Edits to an antibody Fv against photoactive yellow protein

The target is photoactive yellow protein: MNTVDFHDSDLARTIEQLAPEQIDALPFGVIKLDGNGIVTVFNRTEAIESGYKSRPALGLDFFLQVAPCMGQPEFRGRIEQARQLGRVDIELGWVGDFSDINRSLQVRIQSASDGSLWIFNLRDHA

The starting binder, with its heavy and light chains each numbered sequentially: VH: QVQLQESGPGLVAPSQSLSITCTVSGFSIKKKTLNWVRQPPGKGLEWLGMILGDVVTSYNSALKSRLSISKDNSKSQVFLKMNSLHTDDTARYYCARSRKFALVYWGQGTTVTVSS VL: DIVLTQSPASLSASVGETVTITCRASGNVYGMLAWYQQKQGKSPQLLVYYASRLADGVPSRFSGSGSGTQYSLKINSLQPDDFGSYYCQHLLFRRTFGGGTKLEIK

Predicted starting complex, target first:
């Protein structure tokens, strides 16, 4: 498998070229949301590293049912503001994770080519 | 007893390519983040890039077109390649392991001089 | 890309003094900021990560603070071993360094 440049200007486009098995093997979390915030992709790394484990995620409302900690007004407001400007491309730091409130994440959020939303979660490793 | 040790060519001509090896002991590089940093003589630190696992890389945006980072897990080695060298690429080159995204373990560095 | 501006570029101080070095980011780094010390001819050493958390073995006279775009490293009661160069680095994706601060004995 070719390398993935996490800082590519359009990481979403790179991810969209991967097979589902390749997305599951990435060393960072990958989530895709449709226009209503419903989860359509939730890769294996996100499930393991977040502590979400084997619970179902596909078809659920991300901000209400999967990751309510990311449903905070500041986080959602950043996304909505960018969406109103026509394209989402956000890089931010986040403290707090489903299984570890002290874990730091680097979060990248980008518009998908179909108008959906990609969320990429890079966690520190031991 | 963590050790990172860089080895490189010392002197390289302009327009040629640079290859530096970071040899690691005291931990497995397989699932860790390894970084390259350089420091020109008398100047500050410049982050060059990183590799996480086998497939994820990130590079300094100004240098991205000339850089490649790869590794060999079985030899416990990480490689930096830089193409199209200029005299401005003269620097001490470090490898470093990050934890909590910060650069925790550093090699001693190796000096590369780019000169005719 | 986020640019870090350190100030001052150099500073002279005496043993026993307290000094503060600042690092301003061109955009929010969300507390994802580290400080390093580099003594002449040596590799850098991590002092602080996540703006305010001390690395293992770092004396408590070092402290980091800040949020958003403004960060500081404070060194209380300077010791002879504290003279050298200090660098901030943001930890948000492309991990660029500030330009450095040289701390010299007065």
């Amino acid at each position: 498998m070719n390398t993935v440049d996490f800082h590519d200007s359009d990481l979403a486009r790179t991810i969209e070229q991967l097979a589902p098995e390749q997305i599951d093997a990435l060393p960072f979390g990958v989530i895709k949301l449709d226009g209503n915030g419903i989860v359509t992709v939730f890769n294996r790394t996100e499930a393991i590293e977040s502590g979400y484990k084997s619970r179902p995620a596909l078809g659920l409302d991300f901000f209400l049912q999967v990751a309510p900690c990311m449903g905070q007004p500041e986080f959602r407001g950043r996304i909505e503001q960018a969406r109103q400007l026509g394209r989402v491309d956000i890089e931010l730091g986040w403290v707090g994770d489903f299984s570890d409130i002290n874990r730091s994440l680097q979060v990248r959020i980008q518009s998908a080519s179909d108008g959906s939303l990609w969320i990429f979660n890079l966690r520190d490793h031991a | 007893q963590v050790q990172l040790q860089e080895s490189g060519p010392g002197l390289v001509a302009p327009s040629q390519s640079l290859s530096i090896t970071c040899t690691v002991s005291g931990f497995s590089i397989k699932k860790k983040t390894l970084n390259w940093v350089r420091q020109p003589p008398g100047k500050g630190l410049e982050w060059l890039g990183m590799i996480l696992g086998d497939v994820v890389t990130s590079y300094n945006s100004a240098l991205k077109s000339r850089l490649s980072i790869s590794k060999d897990n079985s030899k416990s080695q990480v490689f930096l390649k830089m193409n199209s060298l200029h005299t401005d690429d003269t620097a001490r080159y470090y490898c470093a392991r990050s934890r909590k995204f910060a650069l925790v373990y550093w090699g001693q560095g190796t000096t590369v001089t780019v000169s005719s | 890309d986020i640019v870090l501006t350190q100030s001052p570029a150099s500073l002279s101080a005496s043993v026993g003094e307290t000094v503060t070095i600042t690092c301003r980011a061109s955009g929010n780094v969300y507390g994802m900021l580290a400080w390093y010390q580099q003594k002449q001819g040596k590799s850098p050493q991590l002092l602080v990560y996540y703006a305010s958390r001390l690395a293992d073995g770092v004396p408590s006279r070092f402290s980091g603070s800040g949020s958003g775009t403004q960060y500081s490293l404070k060194i209380n009661s300077l010791q002879p071993d504290d003279f050298g160069s200090y660098y901030c680095q943001h930890l948000l994706f492309r991990r660029t360094f500030g330009g450095g601060t040289k701390l010299e004995i007065k």

All structures and binding effects here are predicted by computer, not measured in a laboratory.

1. Light L92 rests against target L92 and Q106. Is there any binding penalty from light L92R? Yes, a penalty is predicted, and the starting design remains the baseline. The mutant has no reliable pose. A likely reason is that this site suits nonpolar packing better than a long, charged side chain.

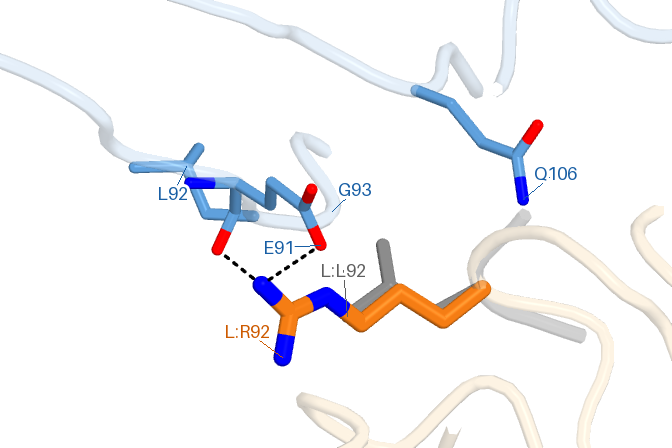
Light L92R, with the old side chain gray, the new one orange and target E91, L92, G93 and Q106 blue. Each close-up shows one of several predicted models, with close polar atoms joined by dashes; the text goes by what most predictions agree on, which may be fewer bonds.

2. Heavy R97 hydrogen-bonds to the backbone of target A126. Light F93 touches target F6, H7, E91, Q106 and V107, and its backbone bonds to that Q106. True or false: heavy R97K with light F93S weakens binding. True, predicted binding weakens, and the baseline stands. No dependable pose emerges. Losing the ring probably removes much packing, though the shorter lysine may also contribute.

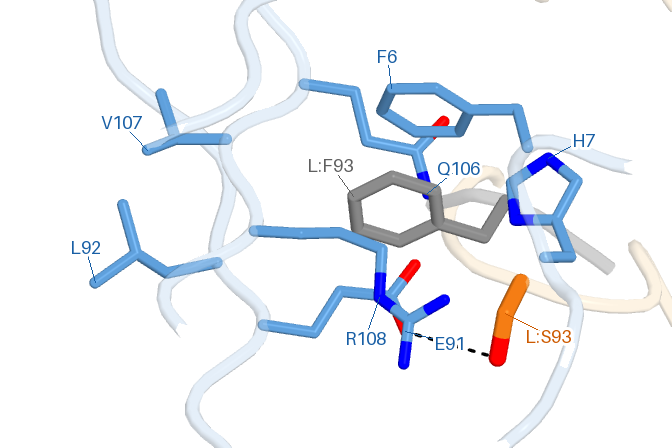
Light F93S beside target F6, H7, E91 and Q106.

3. Heavy T57 touches target T3 and forms backbone-to-backbone hydrogen bonds with target V4 and F6. What is the impact of heavy T57V on binding strength? Computed strength increases, and this mutant becomes the baseline. Valine keeps the backbone bonds and touches target D5 instead of T3. Elsewhere, heavy R99 gains contact with target A126, while light M32 loses target S104. Valine keeps threonine's branched shape, which suits an extended backbone, and lacking a hydroxyl may make it easier to bury.

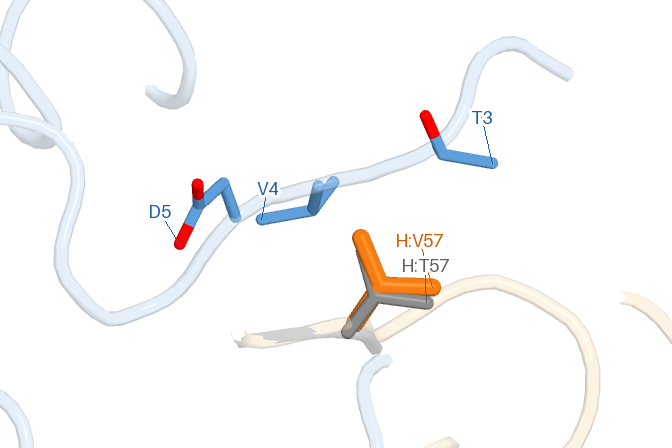
Heavy T57V beside target T3, V4 and D5.

4. Heavy L52 lies against target P27, and heavy V56 against target P27 and F28. Does heavy L52I with heavy V56N improve binding? No, predicted binding is far worse, and neither edit is kept. The mutant cannot be placed with confidence. Polar asparagine is probably a poor partner for these nonpolar rings, but isoleucine's different branching could also matter.

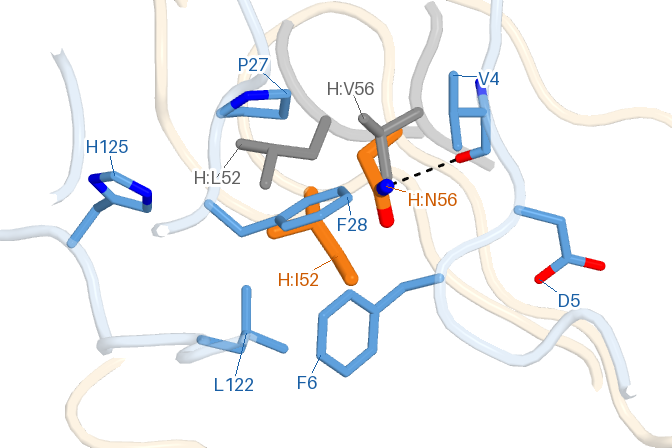
Heavy V56N and L52I near target P27, F28 and H125.

5. Light Y30 hydrogen-bonds to target R78 and touches target L92 and G93. Light F93 sits among target F6, H7, E91 and Q106. Any binding penalty from light Y30F with light F93Y? Yes, a large one is predicted, so the baseline holds. The pose is uncertain. One edit removes a hydroxyl able to bond to target R78, and the other adds one to a closely packed ring. Either could be costly.

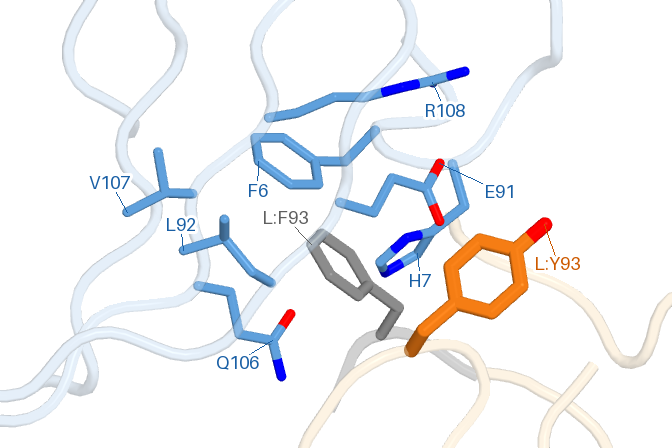
Light F93Y with target F6, H7, V107 and R108.

6. Heavy K100 touches target D124 and shares a backbone hydrogen bond with target H125, while light M32 touches target Q106. True or false: heavy K100R with light M32F makes a weaker binder. False, it is predicted to be stronger, and both edits join the baseline. Heavy R100 only grazes target D124 and H125, whereas light F32 spreads across target G93, S104 and Q106. The ring's broader packing is a plausible explanation, but neither edit is tested alone.

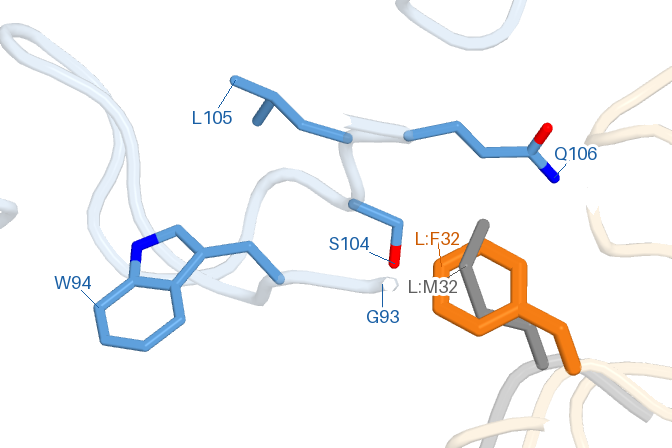
Light M32F beside target G93, S104 and Q106.

7. Heavy L52 now contacts target P27 and H125, and light L92 still contacts target L92 and Q106. How does heavy L52R with light L92R affect binding strength? Modelled strength falls sharply, and both edits are dropped. No convincing pose is found. Light L92R is already unfavorable alone in mutant 1, and charging a second packing position may compound the cost.

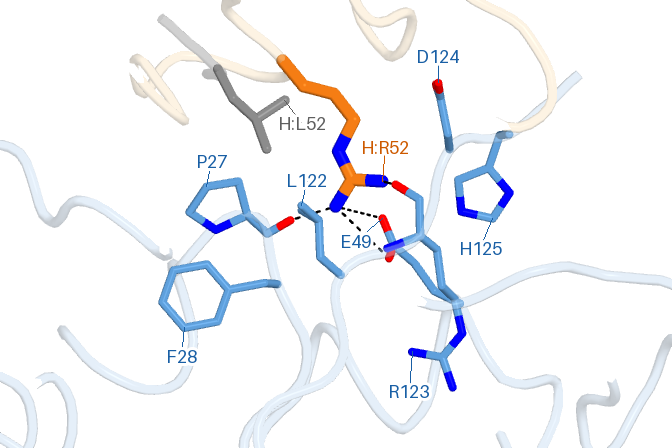
Heavy L52R near target P27, F28 and H125.

8. Heavy K32 just brushes target A126, and light L92 lies against target L92 and Q106. Does heavy K32Y with light L92R make the binder bind better? No, computed binding is much worse, and the baseline stays. Heavy Y32 touches target H125. Light R92 moves to target E91, touching it and hydrogen-bonding to its backbone. Meanwhile, light Y30 loses target G93 and light F32 loses target Q106. The new bond probably cannot repay the disturbed packing, though the tyrosine's share is unknown.

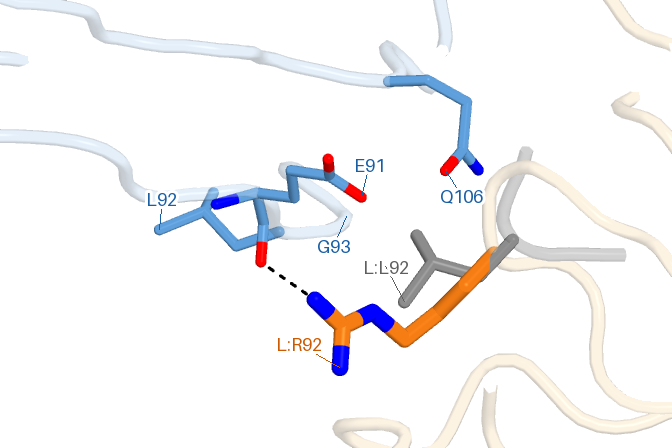
Light L92R with target E91, L92, G93 and Q106.

9. Heavy V57 pairs its backbone with target V4 and F6, and light F93 nestles among target F6, H7, E91 and Q106. Is there a binding penalty from heavy V57E with light F93W? Yes, the predicted penalty is large, and the mutant is set aside. It yields no trustworthy pose. Glutamate may be repelled by nearby target D5, but this pair alone cannot separate that from the effect of a larger ring.

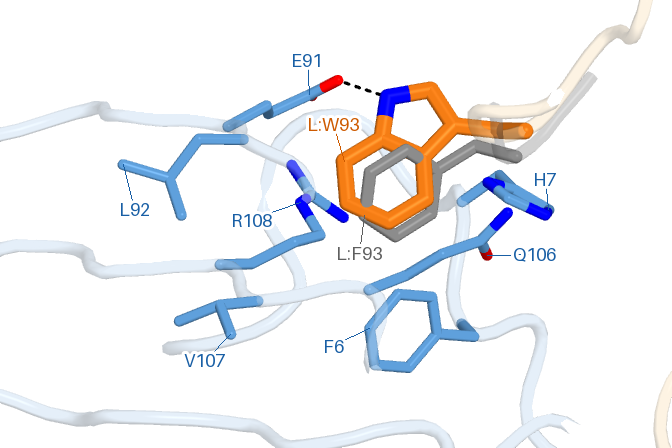
Light F93W beside target F6, H7, E91 and Q106.

10. Heavy F101 lies against target Q106, L122, R123 and D124, and light F93 against target F6, H7, E91 and Q106. True or false: heavy F101W with light F93W weakens binding. False, modelled binding strengthens, giving a new baseline. Heavy W101 keeps the same partners. Light W93 keeps its own and adds target V107, R108 and L122, while light F32 loses target G93. Larger rings may fill this surface more completely, though the credit cannot be divided. The result also points to heavy V57E as the likelier problem in mutant 9.

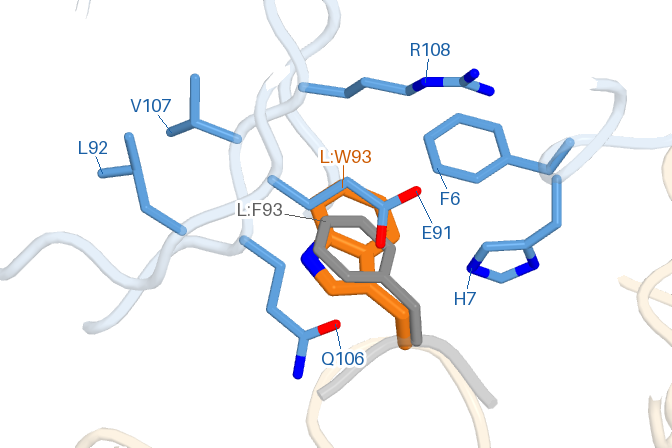
Light F93W with target F6, H7, Q106, V107 and R108.

11. Light L92 now touches only target Q106, while light W93 spans target F6, H7, E91, Q106, V107, R108 and L122. What does light L92F with light W93F do to binding strength? Predicted strength increases, and both edits are carried forward. Light F92 covers target E91, L92 and Q106. The restored light F93 gives up target L122, but its backbone now bonds to target H7 as well as Q106. Two neighboring phenyl rings may share this space better than leucine and tryptophan do.

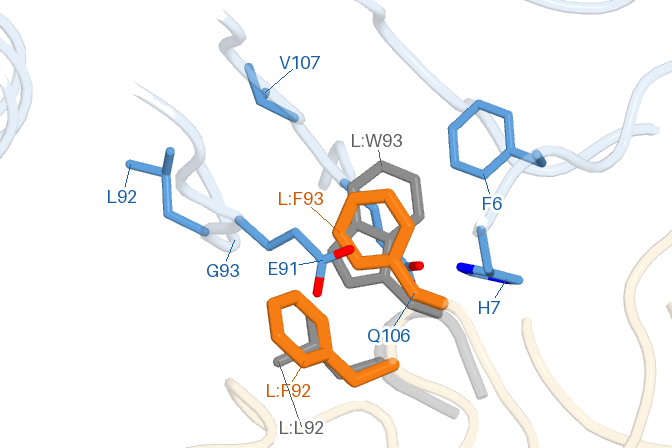
Light W93F and L92F beside target F6, H7, E91, L92 and Q106.

12. Light Y50 touches target S104, and light F93 contacts target F6, H7, E91, Q106, V107 and R108. Does light Y50H with light F93Y improve binding? No, binding is expected to be worse, and the baseline is unchanged. Light H50 keeps its contact and adds a hydrogen bond to target S104. Light Y93 bonds to the backbone of target V107 and R108 but stops packing against them and target Q106. The new bonds may not cover the cost of lost packing and of stripping water from polar groups.

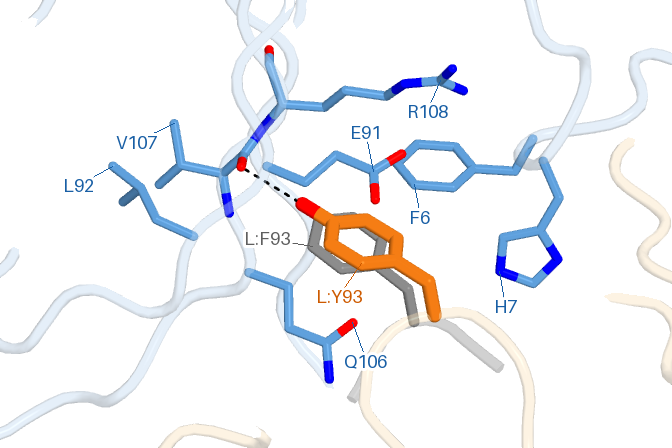
Light F93Y near target Q106, V107 and R108.

13. Heavy K32 rests on target A126, and heavy S58 hydrogen-bonds to target H7. Any binding penalty from heavy K32H with heavy S58R? Yes, a large computed penalty, so neither is kept. The binder adopts a different pose, in which heavy H32 has no lasting target contact and heavy R58 only skims target I48. Arginine may be too large for serine's place, although the histidine could also contribute to the shift.

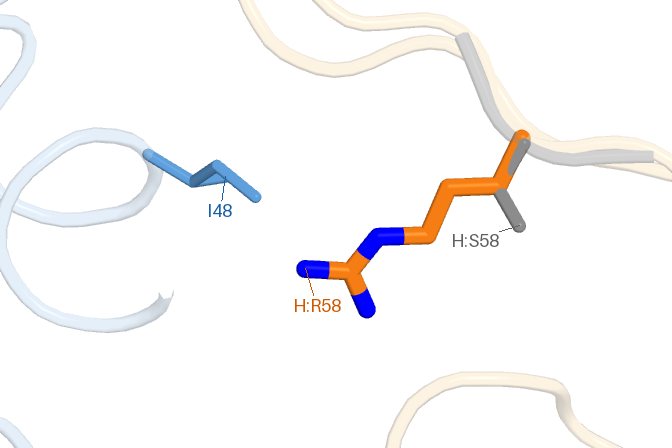
Heavy S58R near target I48, with the old binder laid onto the new pose.

14. Light F32 contacts target S104 and Q106, and light F92 contacts target E91, L92 and Q106. True or false: light F32W with light F92S makes a weaker binder. True, it is predicted to be far weaker, and the baseline holds. With no reliable pose, the cause is uncertain. Serine probably leaves a gap beside target Q106, and tryptophan may crowd its own site.

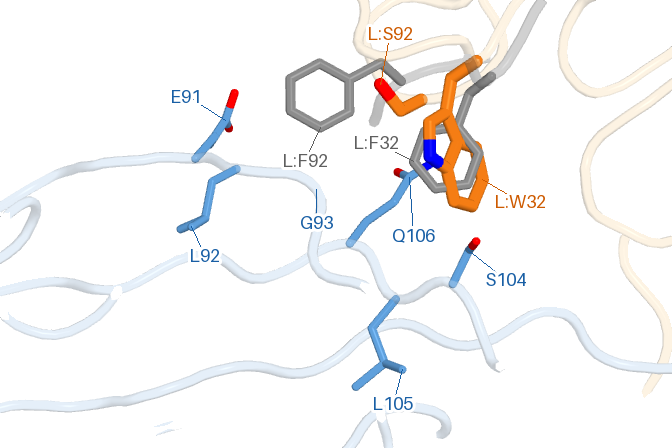
Light F32W and F92S near target E91, L92, S104 and Q106, with the mutant laid onto the baseline's pose.

15. Light Y30 hydrogen-bonds to target R78 and lies over target L92 and G93. What is the impact of light Y30D on binding strength? Modelled strength decreases, so tyrosine stays. Light D30 makes only a hydrogen bond to the backbone of target G93. Elsewhere, heavy S58 gains packing with target H7, heavy W101 bonds to the backbone of target S104, and light R94 forms a salt bridge with target E91. These gains apparently cannot replace tyrosine's reach and flat packing surface.

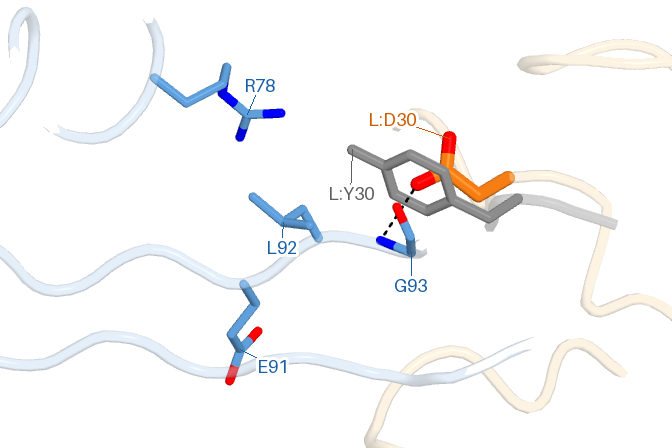
Light Y30D beside target R78, E91, L92 and G93.

16. Heavy V55 touches target M1 and pairs its backbone with target V4, while light R94 leans on target H7. Does heavy V55I with light R94G give better binding? No, predicted binding is far worse, and both edits are discarded. Heavy I55 keeps valine's contacts, but light G94 makes no consistent contact. Lost packing and a more flexible loop make glycine the likelier cause, though it is not tested alone.

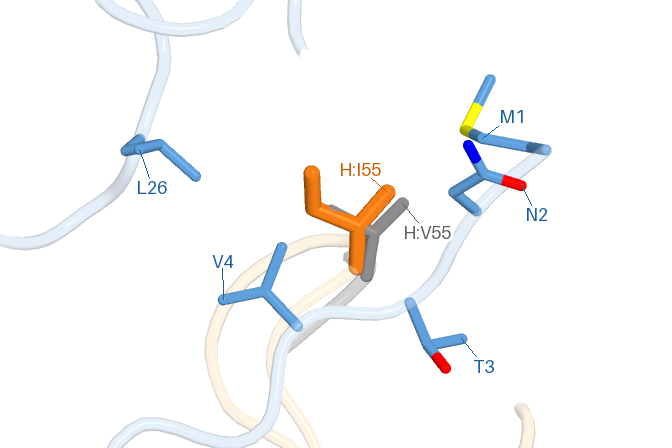
Heavy V55I beside target M1, T3, V4 and L26.

The best design overall is mutant 11, which has a confidently modelled interface and is predicted to bind far better than the start. It carries heavy T57V, K100R and F101W with light M32F and L92F: VH: QVQLQESGPGLVAPSQSLSITCTVSGFSIKKKTLNWVRQPPGKGLEWLGMILGDVVVSYNSALKSRLSISKDNSKSQVFLKMNSLHTDDTARYYCARSRRWALVYWGQGTTVTVSS VL: DIVLTQSPASLSASVGETVTITCRASGNVYGFLAWYQQKQGKSPQLLVYYASRLADGVPSRFSGSGSGTQYSLKINSLQPDDFGSYYCQHLFFRRTFGGGTKLEIK

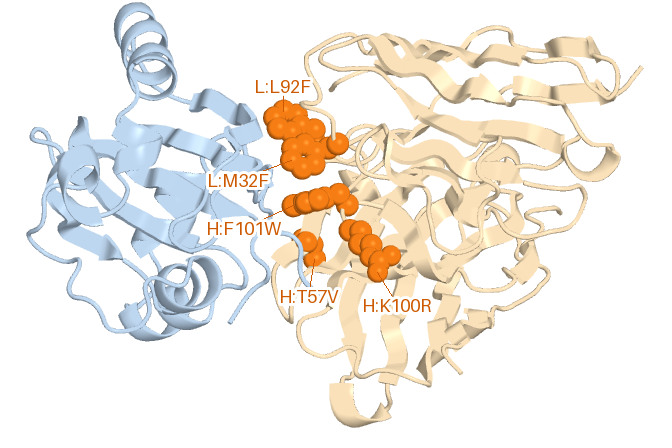
The final complex, with the target pale blue, the binder pale orange and the side chains that differ from the start as orange spheres.

The predictions favor aromatic packing around target Q106, supplied by light F32, F92 and F93 and heavy W101. The new rings all arrive in paired edits, so their individual worth is inferred. Light 93 accommodates phenylalanine or tryptophan, depending on the accompanying edits. Light 30 favors tyrosine, which both packs and reaches target R78.

Along the target's N-terminus, the favored design pairs the backbones of heavy V55 and V57 with the target's, and valine is preferred to threonine at heavy 57. It keeps nonpolar heavy L52 and V56 on the patch at target P27 and F28, small heavy S58 and long light R94 beside target H7, and heavy R97 at target A126.

The predictions most directly disfavor arginine at light 92 and aspartate at light 30. Paired edits also suggest avoiding serine at light 92 or 93, tyrosine at light 93, glycine at light 94, asparagine at heavy 56, and charge at heavy 52, 57 or 58. On this target, predicted binding tends to suffer when close packing is traded for new hydrogen bonds.